The target is a CobQ/CobB/MinD/ParA nucleotide binding domain-containing protein from Chloroflexota.

Target sequence: MFVLVMGAKGGVGTTSVALHLARRAARGIGLDLTADGQLAARLSRPTWTLSDAALRSAQQQRMVDQVVKQSVSLLWTPVCALPNISVAAWDFVRAVAARATVVADGGIEPLEEAARLADVTVIVSAESDVARYHAQRLGRRFPNAQVLELDLSQSRNETRDAARELAARLFE

Starting binder sequence: SLADELDIRSKTNKENGDIFVIAYFKFKGRPYLKLLLIEDPEGTVTEEQVLEEAKKAVDRYIKKHLQ

Folding the sequences together gives this model.
Amino acid sequence: MFVLVMGAKGGVGTTSVALHLARRAARGIGLDLTADGQLAARLSRPTWTLSDAALRSAQQQRMVDQVVKQSVSLLWTPVCALPNISVAAWDFVRAVAARATVVADGGIEPLEEAARLADVTVIVSAESDVARYHAQRLGRRFPNAQVLELDLSQSRNETRDAARELAARLFE
Amino acid sequence: SLADELDIRSKTNKENGDIFVIAYFKFKGRPYLKLLLIEDPEGTVTEEQVLEEAKKAVDRYIKKHLQ
Repeated sequence: MFVLVMGAKGGVGTTSVALHLARRAARGIGLDLTADGQLAARLSRPTWTLSDAALRSAQQQRMVDQVVKQSVSLLWTPVCALPNISVAAWDFVRAVAARATVVADGGIEPLEEAARLADVTVIVSAESDVARYHAQRLGRRFPNAQVLELDLSQSRNETRDAARELAARLFE
Repeated sequence: SLADELDIRSKTNKENGDIFVIAYFKFKGRPYLKLLLIEDPEGTVTEEQVLEEAKKAVDRYIKKHLQ
């Protein structure tokens, strides 16, 4: 399964939601598709990048098996919501998503390749007019997306509990 | 209620009386999960009152932002 998490704007908790969804998914794997690597920074020990030379190896299936055996704490970090993600790297993502739950942090400007892979889309919004406006704009592009509206004053614990409830509904 | 599939979950912070509410609902086929805060410093708010306040908050949200 491929889950694409998008933010209505910066600072709404998109990365936190992606992290907690990946931790709740069976065989959850985080994928950082942001330009600034926010999900990767949160995990502190990434094991893979999509720009890794190993993805060009004839051993790609073995790497899929290794990634699938591991929990979300073994992050698949792309370094790069970058325009240079190769077809081979996207084929690797697709192969992993066929056997595990990939939760991608797509930021506010999701890549077209990620959008095409998504089985599930999540729009993270907030209690502000600007966030709600952009959440509606994204909602027109993703008509079946789950909307999650966070309170900007909420602590990290409330965001975690909201993502846990969302995970129960998405991954049942 | 203006919403479909309304499901309300809550948790009380005993230290300050804050009731953290997670409202799941659908409107026109789109699923929503919205956070709500209900202040209860005196510990007098019942579960029925939490449910009723959550339903009202969801209806206000739909009327203001989703129509």

All structures and outcomes described here were computed, and none was measured in an experiment.

## Variant 1: I22->R

The edit I22->R ranked far worse than the starting design, which remained the template. I22, on the binder's second strand, had rested against E165 in a target helix. Arginine beside glutamate suggests a salt bridge, but the variant could not be placed on the target with confidence, so complementary charge was evidently not enough in this setting.

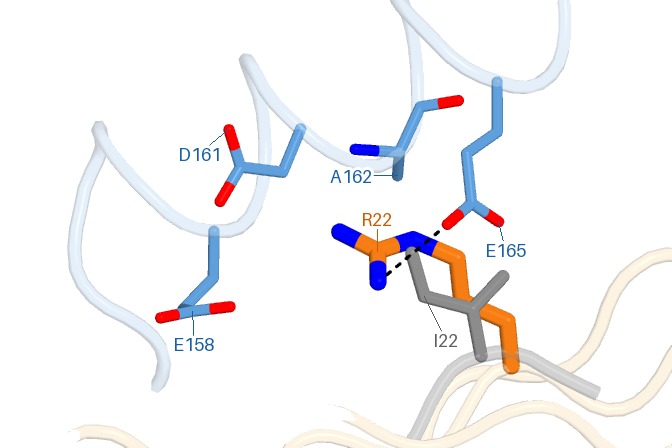
Binder edit I22->R near target E158, D161, A162 and E165, with the old side chain in gray, the new one in orange and target residues in blue. Here and below, any dashes link polar atoms that lie close in one sampled model; the text counts only contacts that most of the models share.

## Variant 2: F20->N

F20->N was predicted to weaken binding sharply and was dropped. The binder's F20, on the same strand, had lain against target E158. Asparagine is smaller and polar, and giving up the ring's broad surface may have been costly here, although no reliable complex emerged to confirm that.

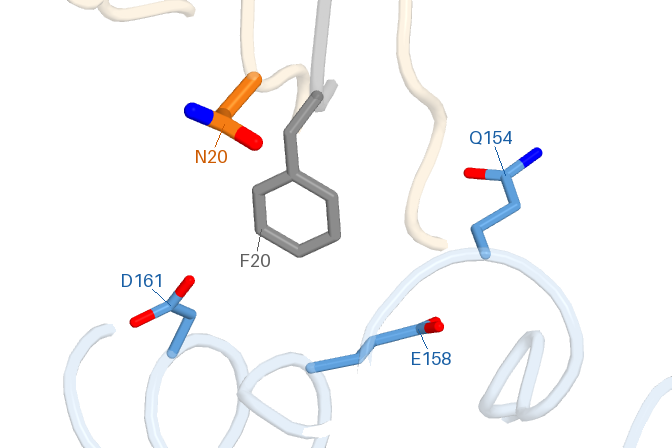
Binder edit F20->N with target Q154, E158 and D161.

## Variant 3: R9->Q + I22->L

With R9->Q + I22->L, predicted binding was greatly reduced, and the template stood. R9, on the binder's first strand, had formed a salt bridge with target E165, which neutral glutamine cannot do. Leucine changed the shape of the binder side chain touching that same glutamate. The variant's placement was uncertain, and the two effects could not be separated.

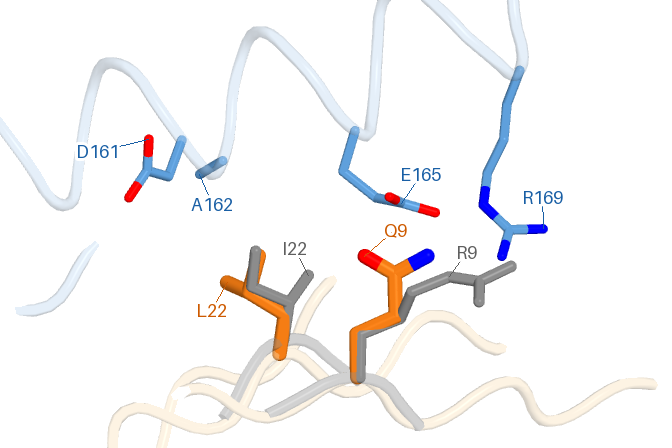
Binder edits R9->Q + I22->L, overlaid on the template's pose, with target D161, A162, E165 and R169.

## Variant 4: Y24->R

Y24->R ranked far lower and was set aside. On the binder's second strand, Y24 had leaned against target R169. An aromatic ring is a good partner for an arginine, whereas a second arginine brings a like charge. Repulsion is therefore a plausible reason that no dependable binding arrangement was found.

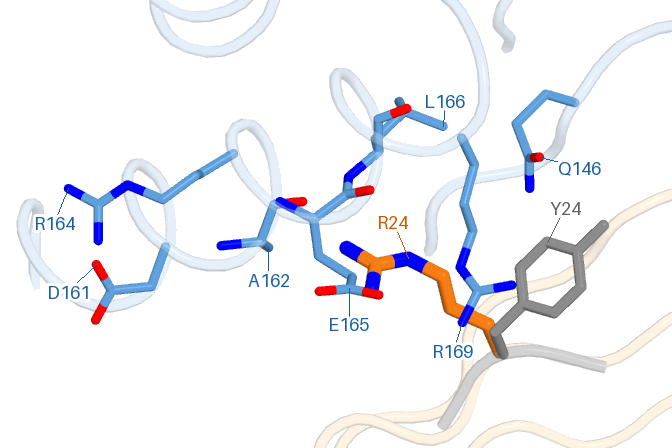
Binder edit Y24->R, overlaid on the template's pose, with target residues including E165, L166 and R169.

## Variant 5: L33->V + Y61->F

The pair L33->V + Y61->F was expected to hurt badly and was not kept. L33 sat on the binder's third strand, where its backbone hydrogen-bonded to target V147 and E149 and its side chain reached target L148, E165 and L166. Y61, in the binder's helix, touched target R132 and E149 and hydrogen-bonded to the latter. The edits shortened one side chain and removed a hydroxyl from the other, and this variant, with no trustworthy pose, could not show which mattered.

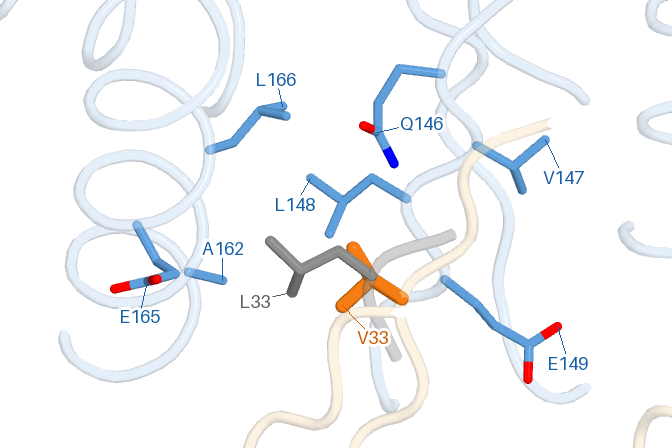
Binder edit L33->V, overlaid on the template's pose, with target residues including L148, E165 and L166.

## Variant 6: R9->K

R9->K ranked better and became the template. Like the arginine before it, binder K9 formed a salt bridge with target E165 while lying near the positive target R169. It also settled against E165 in closer contact. Lysine's slimmer tip may have fitted more easily between these oppositely charged target residues.

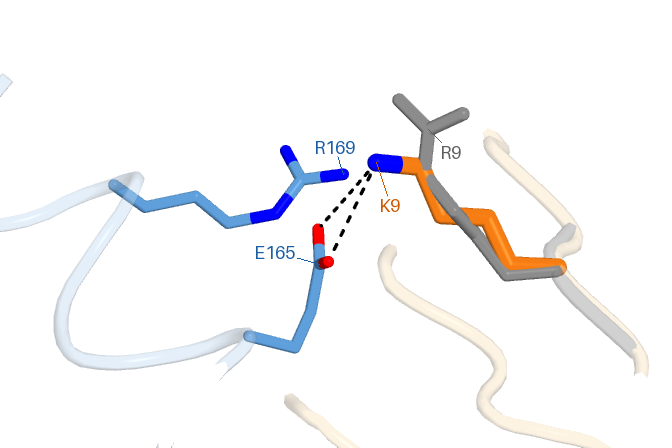
Binder edit R9->K with target E165 and R169.

## Variant 7: Y32->H + K34->Y

Predicted binding fell steeply with Y32->H + K34->Y, so neither edit was retained. Both positions lay on the binder's third strand, where Y32 had covered target V147 and K34 had made salt bridges with target E127 and E149. Histidine offers less nonpolar surface, and tyrosine has no positive charge. Either loss could explain why the complex was no longer convincingly modelled.

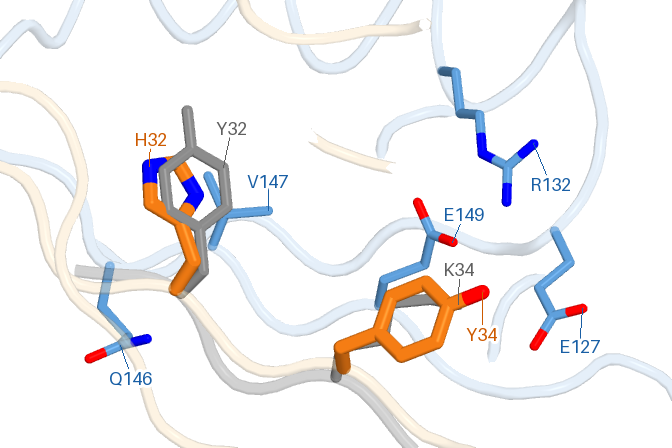
Binder edits Y32->H + K34->Y, overlaid on the template's pose, with target E127, R132, Q146, V147 and E149.

## Variant 8: L33->N + H65->D

L33->N + H65->D ranked far below the template and was discarded, having produced no credible pose. The first edit put a polar amide where binder L33 had met target L148 and L166. The second replaced a residue of the binder's helix that had touched and hydrogen-bonded to target R132, with a backbone hydrogen bond to target Q136 as well. Aspartate could in principle pair with R132, but its effect could not be told apart from the loss of the leucine.

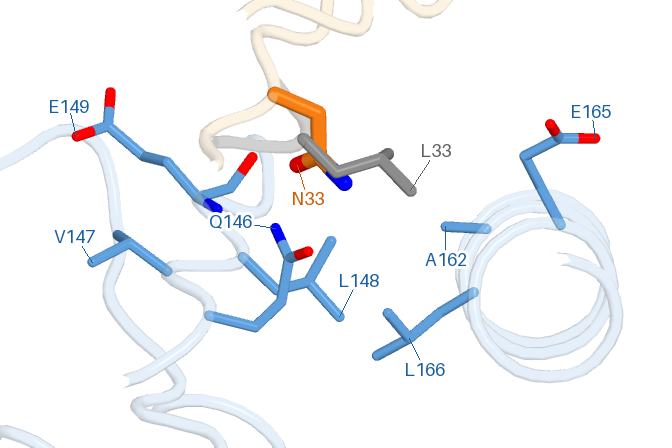
Binder edit L33->N, overlaid on the template's pose, with target residues including L148, E165 and L166.

## Variant 9: I22->R

I22->R, now made on the template carrying K9, again ranked far worse and was dropped. The isoleucine's contact with target E165 was given up, and no well-defined complex took its place. Lysine at binder position 9 was thus not enough to accommodate the arginine.

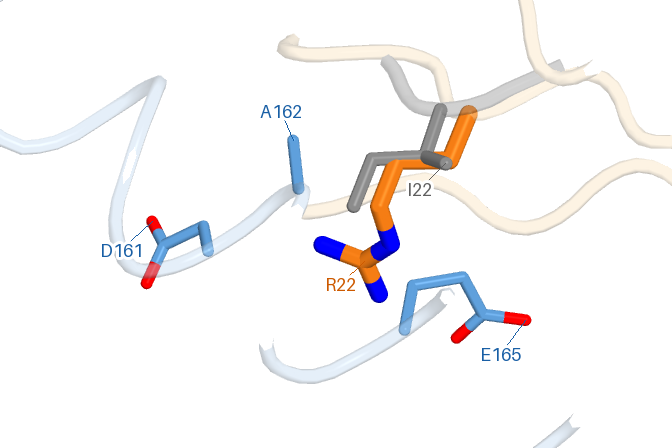
Binder edit I22->R with target D161, A162 and E165.

## Variant 10: F20->N + I22->R

Together, F20->N + I22->R were predicted to strengthen binding, and the variant became the template. Binder N20 kept the contact with target E158, while R22 lay against target A162 and formed a salt bridge with E165. Elsewhere in the binder, K11 gained a salt bridge with target E158, L33 reached target A162 and L35 reached E158.

Each edit had ranked far worse alone, although F20->N had been tried only on the starting design. One possible reading is that removing the bulky ring made room for the long arginine, which in turn made up for the lost surface. Neighbors on a strand can depend on each other, so single edits may be poor guides to a pair.

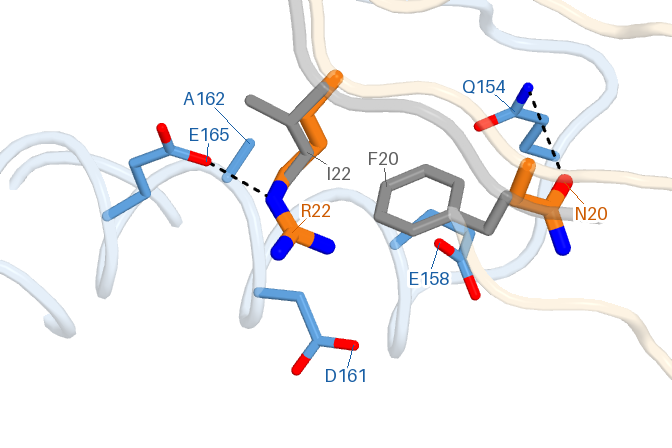
Binder edits F20->N + I22->R with target Q154, E158, D161, A162 and E165.

## Variant 11: P31->E

P31->E was expected to hurt considerably, and the template was kept. Near the start of the binder's third strand, P31 had touched target Q146 and made backbone hydrogen bonds to Q146 and V147. Glutamate has the same backbone carbonyl, but it lacks the ring that restricts proline's conformation. A looser strand might explain why the binder found no clear position.

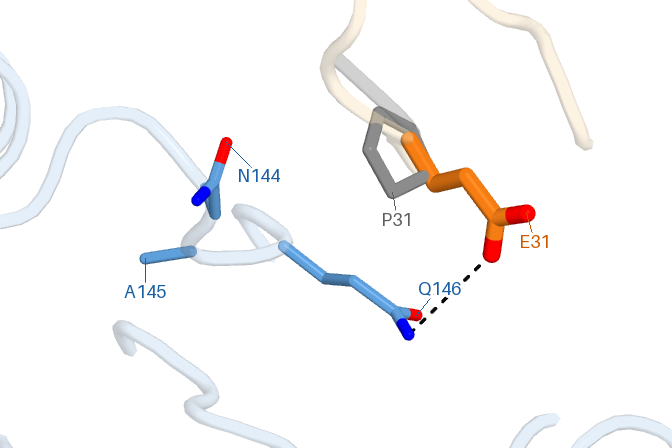
Binder edit P31->E with target N144, A145 and Q146.

## Variant 12: L33->V

On its own, L33->V ranked far lower and was not carried forward. In this template, binder L33 touched target L148, A162 and E165, bridging the target's strand and helix. Valine suits a strand but is one carbon shorter, and it probably could not fill that space. The pose was again unreliable, suggesting that this edit could have accounted for the result of variant 5.

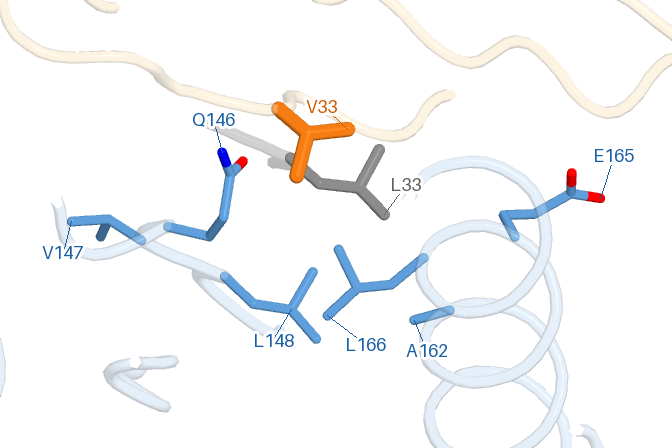
Binder edit L33->V with target residues including L148, A162, E165 and L166.

## Variant 13: K34->H

K34->H greatly reduced predicted binding and was rejected. Binder K34 had paired with both target E127 and E149, despite the like charge of target R132 nearby. Histidine is shorter and mostly uncharged at neutral pH, so it probably could not maintain those salt bridges. No secure pose was obtained.

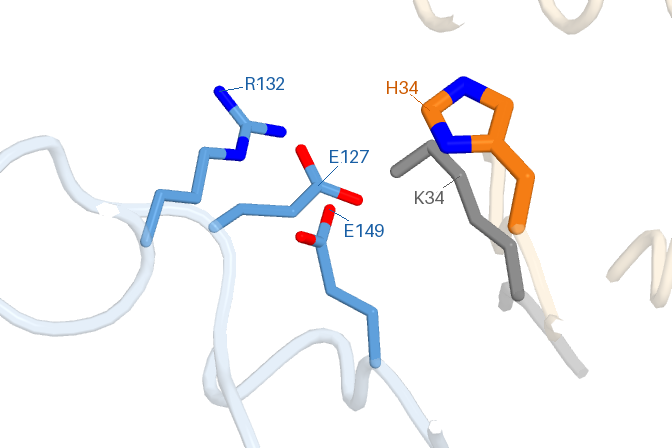
Binder edit K34->H, overlaid on the template's pose, with target E127, R132 and E149.

## Variant 14: K34->Q + L36->F

The template also stayed in place after K34->Q + L36->F, which ranked far worse and left the complex poorly defined. Glutamine retains much of lysine's reach but none of its charge for target E127 and E149. Binder L36, farther along the strand, had hydrogen-bonded to target Q154 through its backbone. The result fitted a need for charge at binder position 34, though the added phenylalanine may have contributed.

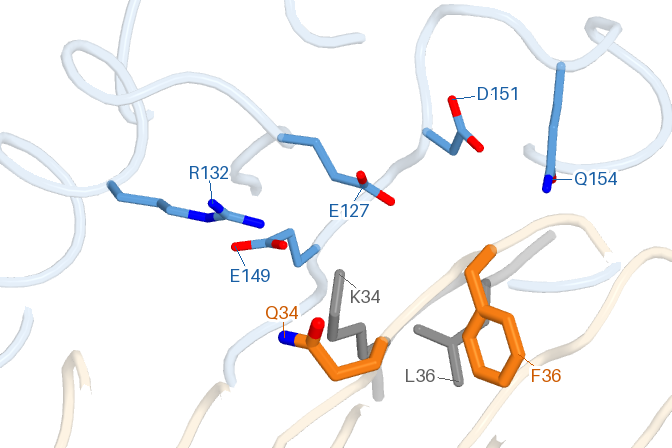
Binder edits K34->Q + L36->F, overlaid on the template's pose, with target E127, R132, E149, D151 and Q154.

## Variant 15: P31->K

P31->K was predicted to weaken binding severely and was left behind. As with glutamate, there was no convincing model to show the contacts with target Q146 and V147 surviving. Since opposite charges fared alike at this binder position, the loss of proline's shape and rigidity seemed a likelier cause than the sign of the charge.

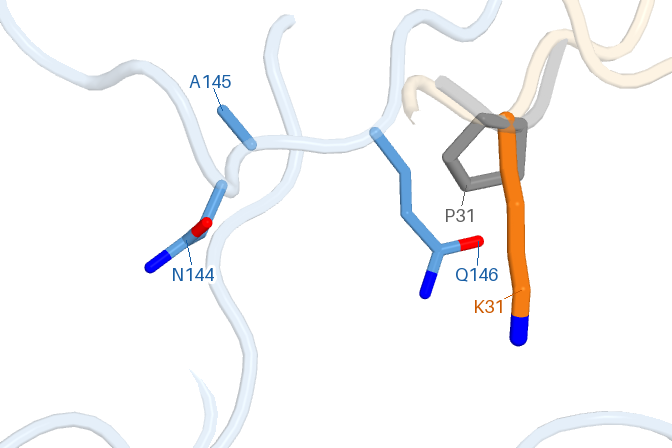
Binder edit P31->K with target N144, A145 and Q146.

## Variant 16: Y61->F

Predicted binding was essentially unchanged by Y61->F, and the template kept its tyrosine. Binder F61 still lay against target R132 and E149, losing only the hydrogen bond to E149. The hydroxyl therefore appeared dispensable, which pointed further toward L33->V as the problem in variant 5.

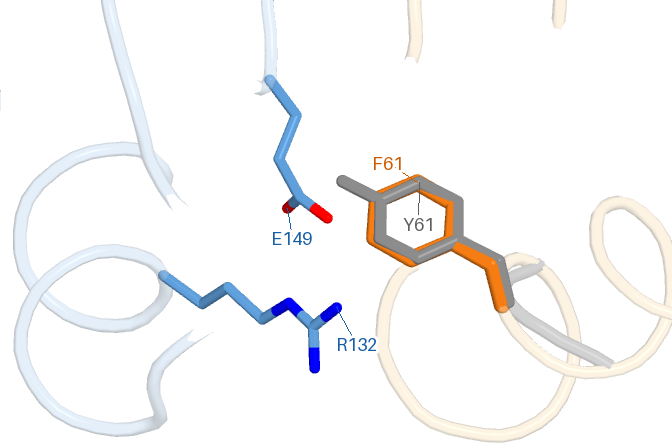
Binder edit Y61->F with target R132 and E149.

## Variant 17: K11->L + D40->N

K11->L + D40->N ranked higher and became the template. K11, on the binder's first strand, had made salt bridges with target E158 and D161, whereas L11 had no lasting contact with the target. Binder position 40, in a loop, had none before or after.

The surrounding contacts shifted, however. Binder R22 added a salt bridge with target E158 and closer contact with target E165, and binder Y24 hydrogen-bonded to E165. Binder K9 let go of E165, and binder D7 no longer lay near that like charge. Removing the lysine may have freed E158 for R22, but the explanation is indirect, and neither edit was tested alone.

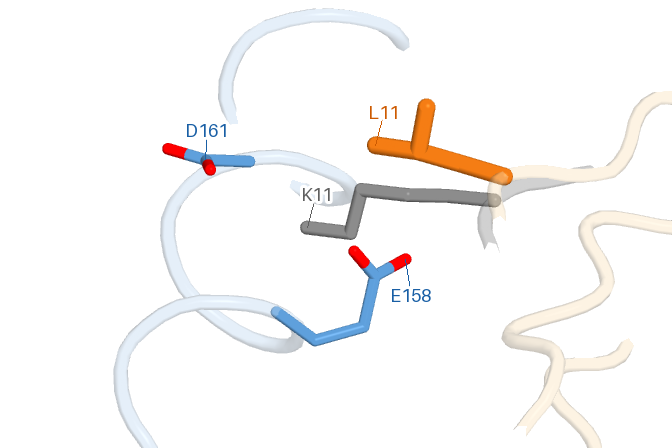
Binder edit K11->L with target E158 and D161.

## Variant 18: K9->H + Y61->H

With K9->H + Y61->H, the design ranked far worse, and both edits were dropped. By then, binder K9 only lay near the like charge of target R169, so its contacts offered no obvious explanation. Binder Y61 still rested against target R132 and E149, where a smaller, more polar ring may have fitted poorly. The pose was too uncertain to apportion the loss.

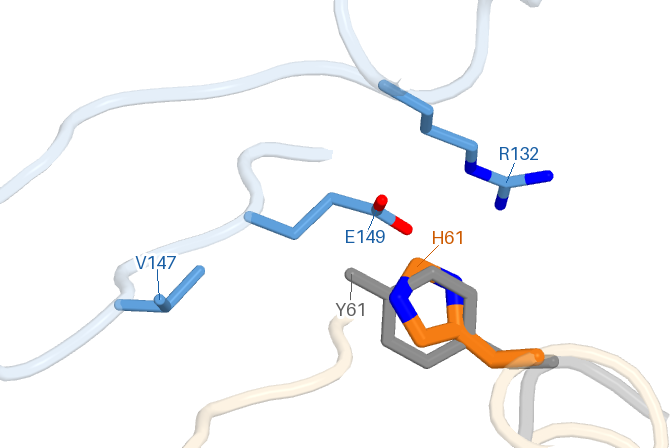
Binder edit Y61->H, overlaid on the template's pose, with target R132, V147 and E149.

## Variant 19: V21->R + Y61->L

V21->R + Y61->L was expected to hurt greatly and was not adopted. V21, on the binder's second strand, had only grazed target Q154, and a long charged residue there might have disturbed the binder's own fold. Leucine at binder position 61 removed the flat ring that had faced target R132 and E149. Either change could have caused the lack of a reliable complex.

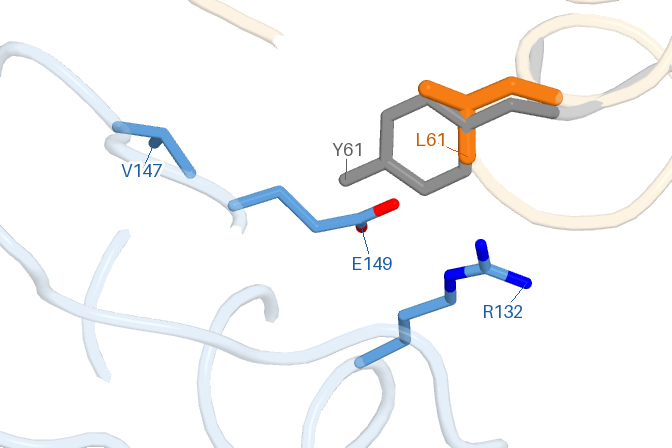
Binder edit Y61->L with target R132, V147 and E149.

## The resulting design

The best design was variant 17, carrying R9->K + K11->L + F20->N + I22->R + D40->N. It ranked far better than the starting design, and its interface was predicted with confidence.

Final binder sequence: SLADELDIKSLTNKENGDINVRAYFKFKGRPYLKLLLIENPEGTVTEEQVLEEAKKAVDRYIKKHLQ

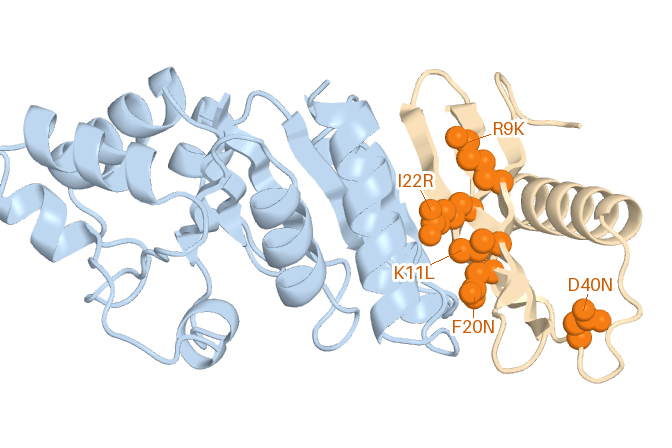
The whole final complex, with the target in pale blue, the binder in pale orange and the side chains that differ from the start as orange spheres.

## What this target wants from a binder

The predictions favor a binder strand that pairs, backbone to backbone, with target V147 and E149. Along it, they favor proline at binder position 31, leucine at 33 to reach target L148 and L166, and lysine at 34 for target E127 and E149. Binder R30, Y32 and L35 added contacts along the same stretch, and the backbones of binder L36 and L37 hydrogen-bonded to target Q154 and D151, though none of these residues was tested alone.

Against the target's acidic helix, the predictions favor arginine at binder position 22 together with asparagine at 20. In the final model, R22 bridged target E158 and E165, while N20 touched E158 and hydrogen-bonded to target Q154. Binder Y24 met target E165 and R169, and binder D7 formed a salt bridge with R169. Lysine was preferred to arginine at binder position 9, and L11 with N40 was favored as a pair. Beside target R132, either tyrosine or phenylalanine served at binder position 61, with binder H65 also in contact.

The predictions argue against shortening binder L33, replacing P31 with a charged residue, removing the charge of K34, putting arginine at position 24, or making either F20->N or I22->R without the other.